Student: The target is ADP-ribosylation factor 1 from Brassica rapa subsp. pekinensis, with this sequence: GILFTRMFSSVFGNKEARILVLGLDNAGKTTILYRLQMGEVVSTIPTIGFNVETVQYNNIKFQVWDLGGQTSIRPYWRCYFPNTQAVIYVVDSSDTDRIGVAKEEFHAILEEEELKGAVVLIFANKQDLPGALDDAAVTEALELHKIKSRQWAIFKTCAVKGEGLFEGLDWLSNTLKSGSG

The starting design is a helical minibinder of 94 residues: SEAEELKKELREARAVFRKAKDEEIKAFDRLKDAEAKGASKKEIKRREKEFGERMAALFDSVIELQQLFREAREFPDDPELKKLVEEIKAEMRQ

What site does it occupy?

Tutor: It lies across hydrophobic target residues such as Ile48, Phe50, Trp65, Tyr76 and Tyr80, with charged Glu40, Lys61 and Arg78 around them. The binder's first two helices supply most contacts. All structures and all effects of sequence changes here are computed predictions, not measurements.

Student: Call the best design so far the reference. How's binding affected by Asp60Trp/Ile63Thr/Gln66Leu/Phe69Lys?

Tutor: Very negatively, in the prediction. In the reference's second helix, Asp60 forms a salt bridge with target Lys61, Ile63 rests against Val55, Gln56 and Lys61, Gln66 hydrogen-bonds to the backbone of Glu40 and Thr54, and Phe69 touches Glu40. The mutant cannot be placed reliably, so its contacts are unknown, and no single change can be blamed.

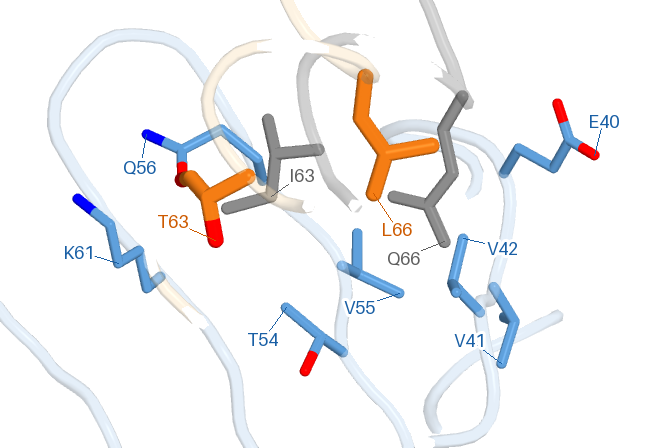
Ile63Thr/Gln66Leu near target Glu40, Thr54 and Lys61, with old side chains gray, new ones orange and target residues blue. Only one of the repeated predictions is pictured each time, with dashes for its possible hydrogen bonds; some don't hold up in repeat predictions, and the text doesn't count them.

Student: Explain what Met55Phe does to binding.

Tutor: It slightly enhances predicted binding, and this mutant becomes the reference. Met55, in the second helix, lies against target Phe50, Trp65 and Tyr80. With phenylalanine the binder shifts, and the ring meets target Ile45, Thr47 and Tyr80. A larger, rigid hydrophobic group may fill this space better, though contacts elsewhere change too.

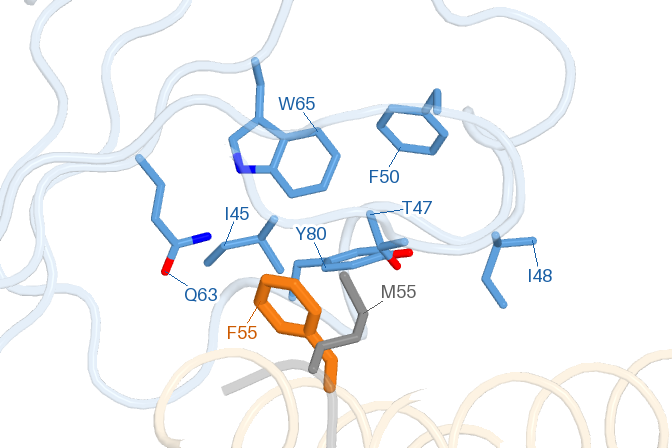
Met55Phe among target Ile45, Thr47, Phe50, Trp65 and Tyr80.

Student: Is the interaction likely to be reinforced by Phe59Gln?

Tutor: No, it is predicted to stay about as it is, so the reference keeps Phe59. This second-helix ring touches target Ile45, Thr54, Lys61 and Gln63. Glutamine, in a shifted pose, hydrogen-bonds to Thr54 instead. In such partly polar surroundings, that bond may offset the lost packing.

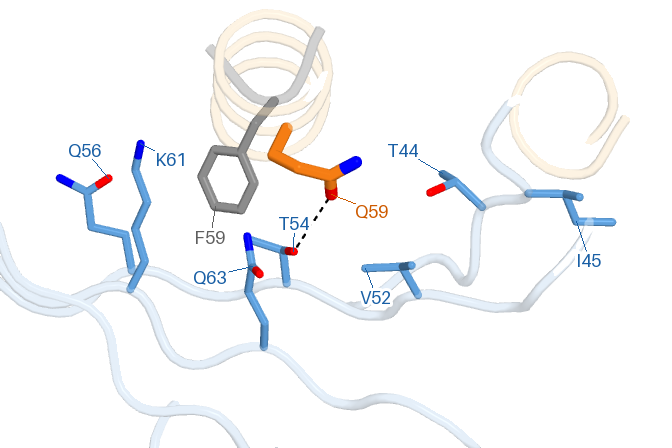
Phe59Gln beside target Ile45, Thr54, Lys61 and Gln63.

Student: Is Ile25Lys tolerated without loss of affinity?

Tutor: No, predicted affinity falls. Ile25, in the first helix, only grazes target Ile48, and the mutant has no dependable placement. A charge may be unwelcome beside that hydrophobic residue, but so faint a contact explains little.

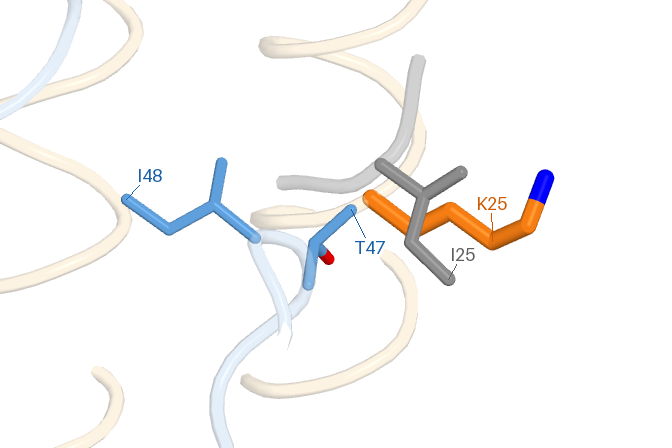
Ile25Lys near target Thr47 and Ile48.

Student: Judge the Glu35Asp/Phe51Leu/Arg54Ala/Gln67Gly mutant: does binding drop?

Tutor: No, predicted binding climbs, and all four changes enter the reference. In the first helix, Asp35 keeps the hydrogen bond to target Tyr76 without glutamate's packing. In the second, Leu51 keeps target Cys79 and Tyr80 but leaves Ile48, while positions 54 and 67 have no stable contact before or after. The binder resettles, bringing its Phe55 onto target Phe50 and Trp65, and its Leu58 onto Phe50. Covering those aromatics may be the benefit, though no individual change can take the credit.

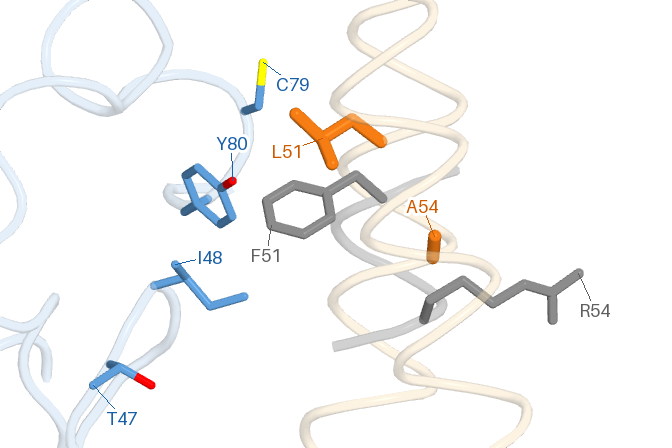
Phe51Leu/Arg54Ala with target Ile48, Cys79 and Tyr80.

Student: True or false: with Val62Thr, the binder no longer binds as well as the reference.

Tutor: True, it is predicted to bind far less well. Val62, in the second helix, sits against target Phe50, whereas threonine meets Ile45 in a shifted pose. Binder Phe55 and Leu58 also lose Phe50. Threonine is about valine's size, which suggests that its hydroxyl suits this hydrophobic cluster poorly.

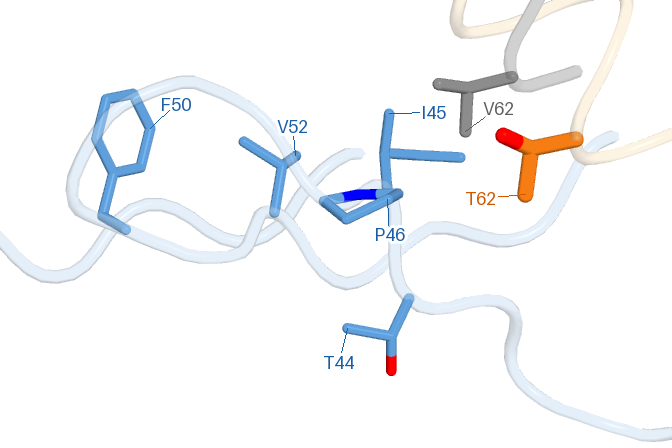
Val62Thr near target Ile45 and Phe50.

Student: How's binding affected by Phe17Trp/Arg18Lys/Asp35Glu/Phe55Met?

Tutor: Negatively, by a large predicted margin. Trp17 reaches target Ile45 where Phe17 has no lasting contact, binder position 18 stays out of contact, and Glu35 retains the bond to target Tyr76. Met55 keeps target Phe50 and Tyr80 but trades Trp65 for Thr47. The binder moves, and its Leu58 and Phe59 leave Phe50. Disrupted aromatic packing is a plausible cause, but the four changes cannot be separated.

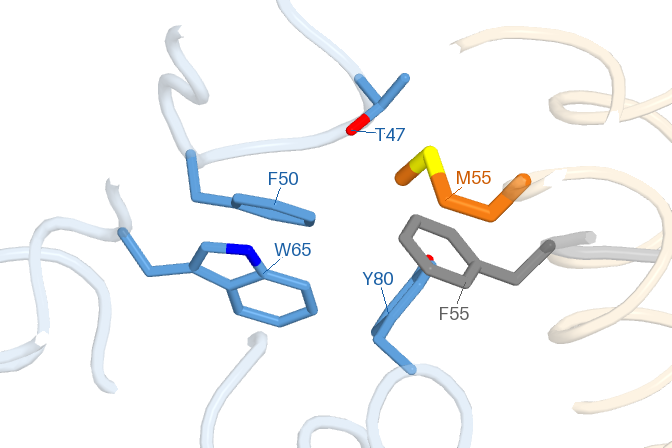
Phe55Met among target Thr47, Phe50, Trp65 and Tyr80.

Student: Explain what Phe59Val does to binding.

Tutor: It slightly impairs modelled binding. In the current reference, Phe59 touches target Arg18, Phe50, Val52, Gln63 and Trp65. Valine meets Ile45 and Lys61 as the binder shifts, and is probably too small to span the same surface. Still, the mild loss and the neutral glutamine in the earlier reference suggest that the ring is not essential.

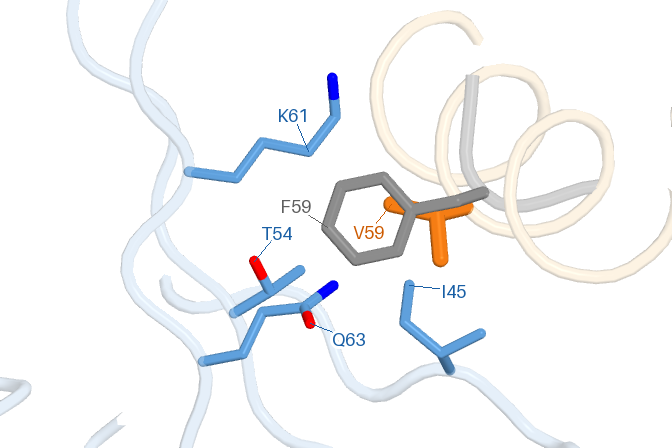
Phe59Val near target Ile45, Lys61 and Gln63, with the old binder laid onto the new pose.

Student: Is the interaction likely to be reinforced by Phe55Tyr?

Tutor: No, it is predicted to be undermined. Phe55 nestles among target Phe50, Trp65 and Tyr80. Tyrosine keeps Tyr80 but moves against Thr44 and Pro46, hydrogen-bonding to Thr44. Its hydroxyl may need a polar partner, drawing the ring out of the aromatic patch.

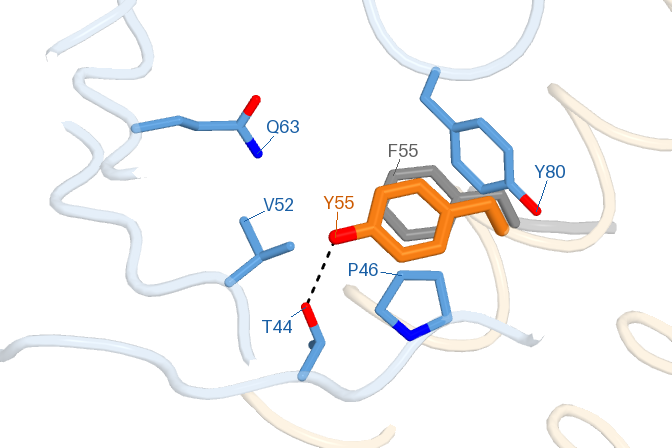
Phe55Tyr near target Thr44, Pro46 and Tyr80, with the old binder laid onto the new pose.

Student: Is Ala56Glu tolerated without loss of affinity?

Tutor: Yes, and predicted affinity even improves, making this the reference. Ala56, in the second helix, has no consistent partner. Glutamate forms a salt bridge with target Arg18 and a hydrogen bond with Asn83. Its length and charge appear to add a polar anchor beside the hydrophobic cluster without moving the binder.

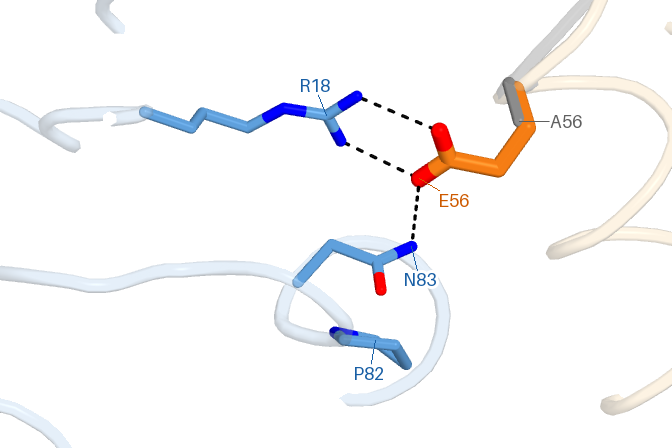
Ala56Glu beside target Arg18, Pro82 and Asn83.

Student: Judge the Lys8Ala/Phe17Tyr/Ser61Ala/Lys83Ala mutant: does binding drop?

Tutor: Yes, computed binding drops. Binder positions 8, 61 and 83 have no stable target contact either way, and the ring at 17 goes from brushing target Thr44 to brushing Pro46. These contacts do not explain the loss. It may be indirect, since the pose moves and binder Glu24 loses its hydrogen bond to target Tyr80.

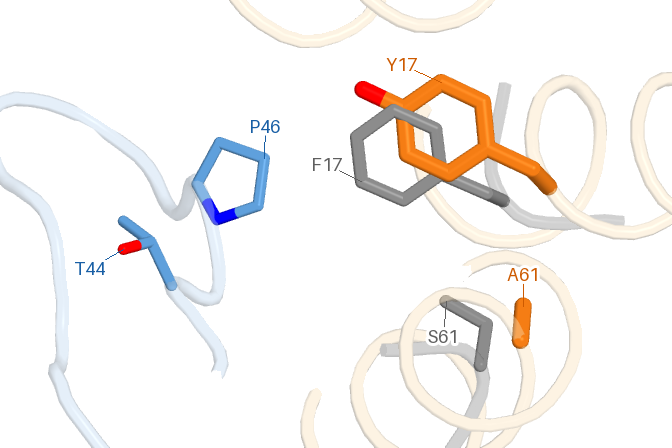
Phe17Tyr/Ser61Ala with target Thr44 and Pro46.

Student: True or false: with Phe28Leu/Lys32Glu/Glu48Gln/Arg73His, the binder no longer binds as well as the reference.

Tutor: True, predicted binding is slightly weaker. In the first helix, Leu28 keeps target Tyr76 but loses Thr47 and Ile73, while Glu32 leans on Tyr76, which lysine only skims. In the second, Gln48 keeps target Cys79 but loses the salt bridge to Arg78, and His73 exchanges the bridge to Glu40 for contact with Ile2. A new bridge from binder Glu74 to target Arg6 may cushion these losses, whose separate costs are unknown.

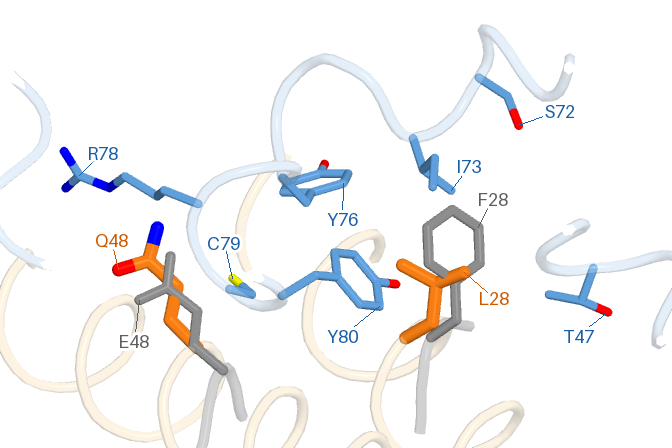
Phe28Leu/Glu48Gln with target Thr47, Ile73, Tyr76, Arg78 and Cys79.

Student: How's binding affected by Gln66Ala?

Tutor: Negatively, according to the prediction. Gln66 now hydrogen-bonds to the target backbone at Glu40 and Val52 and rests against Val42. Alanine just brushes Ser43, and the binder shifts. The long amide probably fastens this part of the second helix, which a methyl group cannot do.

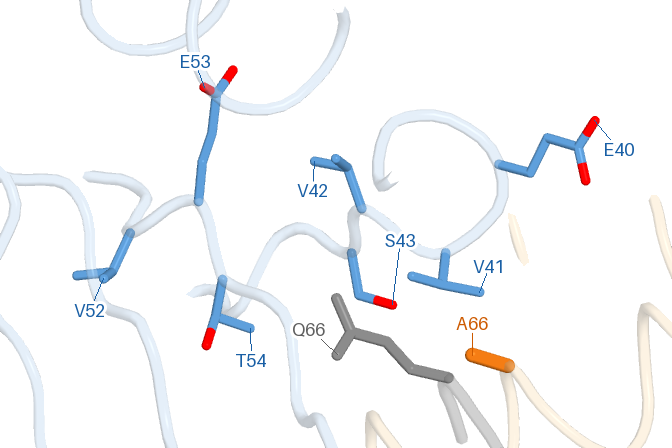
Gln66Ala near target Glu40, Val42, Ser43 and Val52.

Student: Explain what Glu24His does to binding.

Tutor: It impairs predicted binding. Glu24, in the first helix, hydrogen-bonds to target Thr47 and Tyr80. Histidine keeps the Tyr80 bond and presses against Ile48, Phe50 and Tyr80, but loses the Thr47 bond. The extra packing apparently cannot replace a carboxylate that links both partners.

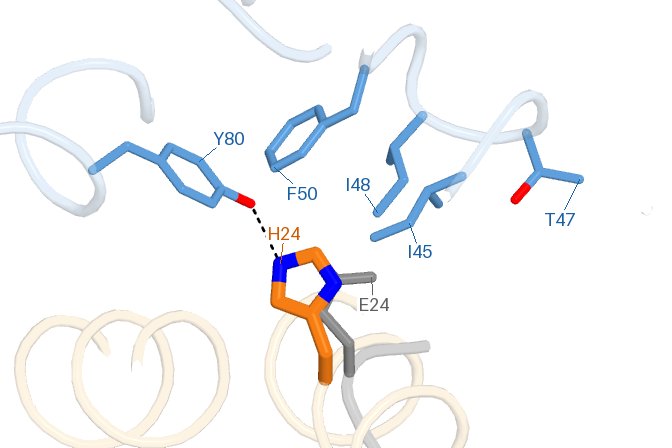
Glu24His among target Thr47, Ile48, Phe50 and Tyr80.

Student: Is the interaction likely to be reinforced by Glu48Met?

Tutor: No, it is probably undermined, though this prediction is uncertain. Glu48 forms a salt bridge with target Arg78 and touches Cys79. Methionine lies against both but carries no charge, so the missing bridge could account for a loss.

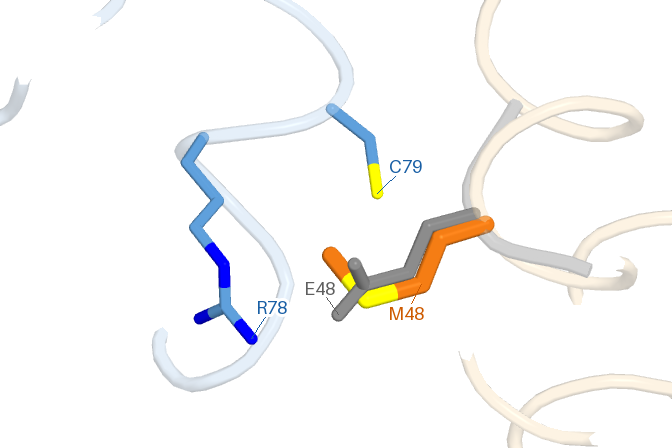
Glu48Met beside target Arg78 and Cys79.

Student: Is Glu56Lys tolerated without loss of affinity?

Tutor: No, affinity is expected to fall. Glutamate's bonds to target Arg18 and Asn83 disappear, lysine scarcely reaches Asn83, and the pose changes. A positive charge likely repels Arg18, which fits the earlier gain from placing an acid here.

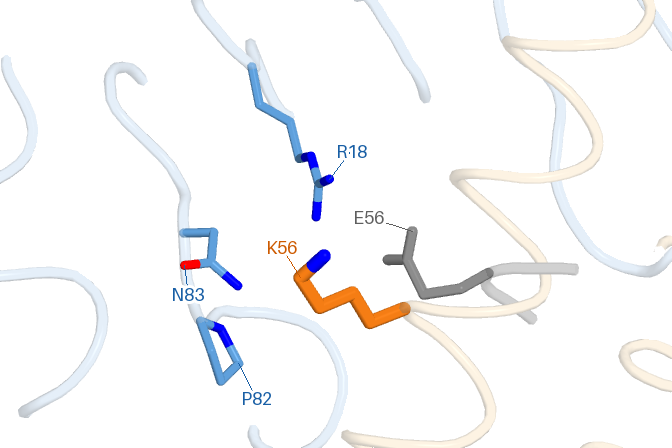
Glu56Lys beside target Arg18, Pro82 and Asn83.

Student: Judge the Glu24Ile mutant: does binding drop?

Tutor: Yes, modelled binding drops. Isoleucine cannot make glutamate's hydrogen bonds to target Thr47 and Tyr80, and instead touches Ile45 in a shifted pose. As with histidine, packing seems a poor substitute for those paired bonds.

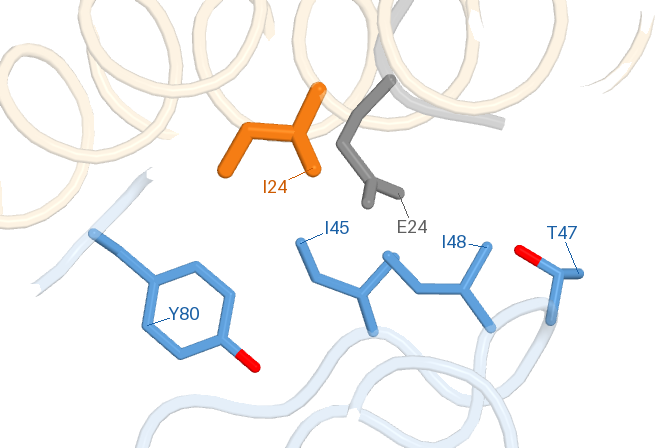
Glu24Ile near target Ile45, Thr47 and Tyr80.

Student: Which design comes out best overall?

Tutor: The one carrying Glu35Asp/Phe51Leu/Arg54Ala/Met55Phe/Ala56Glu/Gln67Gly. It is predicted to bind far better than the starting design, with moderate confidence in the interface. Its sequence is: SEAEELKKELREARAVFRKAKDEEIKAFDRLKDADAKGASKKEIKRREKELGEAFEALFDSVIELQGLFREAREFPDDPELKKLVEEIKAEMRQ

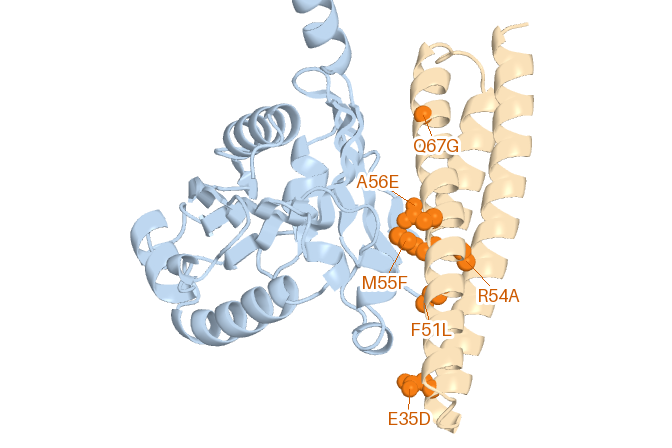
The whole final complex, with the target pale blue, the binder pale orange and side chains that differ from the start as orange spheres.

Student: So what does this target want from a binder?

Tutor: The predictions favor a hydrophobic face on the second helix. Binder Phe55 sits among target Ile48, Phe50, Trp65 and Tyr80, and binder Leu58, Phe59 and Val62 join it around Phe50, with position 59 fairly forgiving.

Around that core, they favor matched polar groups: glutamate at 24 for target Thr47 and Tyr80, glutamate at 56 for Arg18 and Asn83, glutamine at 66 for the target backbone and, less certainly, glutamate at 48 for Arg78. Binder Phe28 and Asp35 meet target Tyr76, binder Leu51 covers Cys79 and Tyr80, and binder Arg73 pairs with Glu40, though none of these is tested alone.

The predictions argue against hydroxyls at binder positions 55 and 62, lysine at 25 or 56, and trading the hydrogen bonds at 24 or 66 for nonpolar side chains.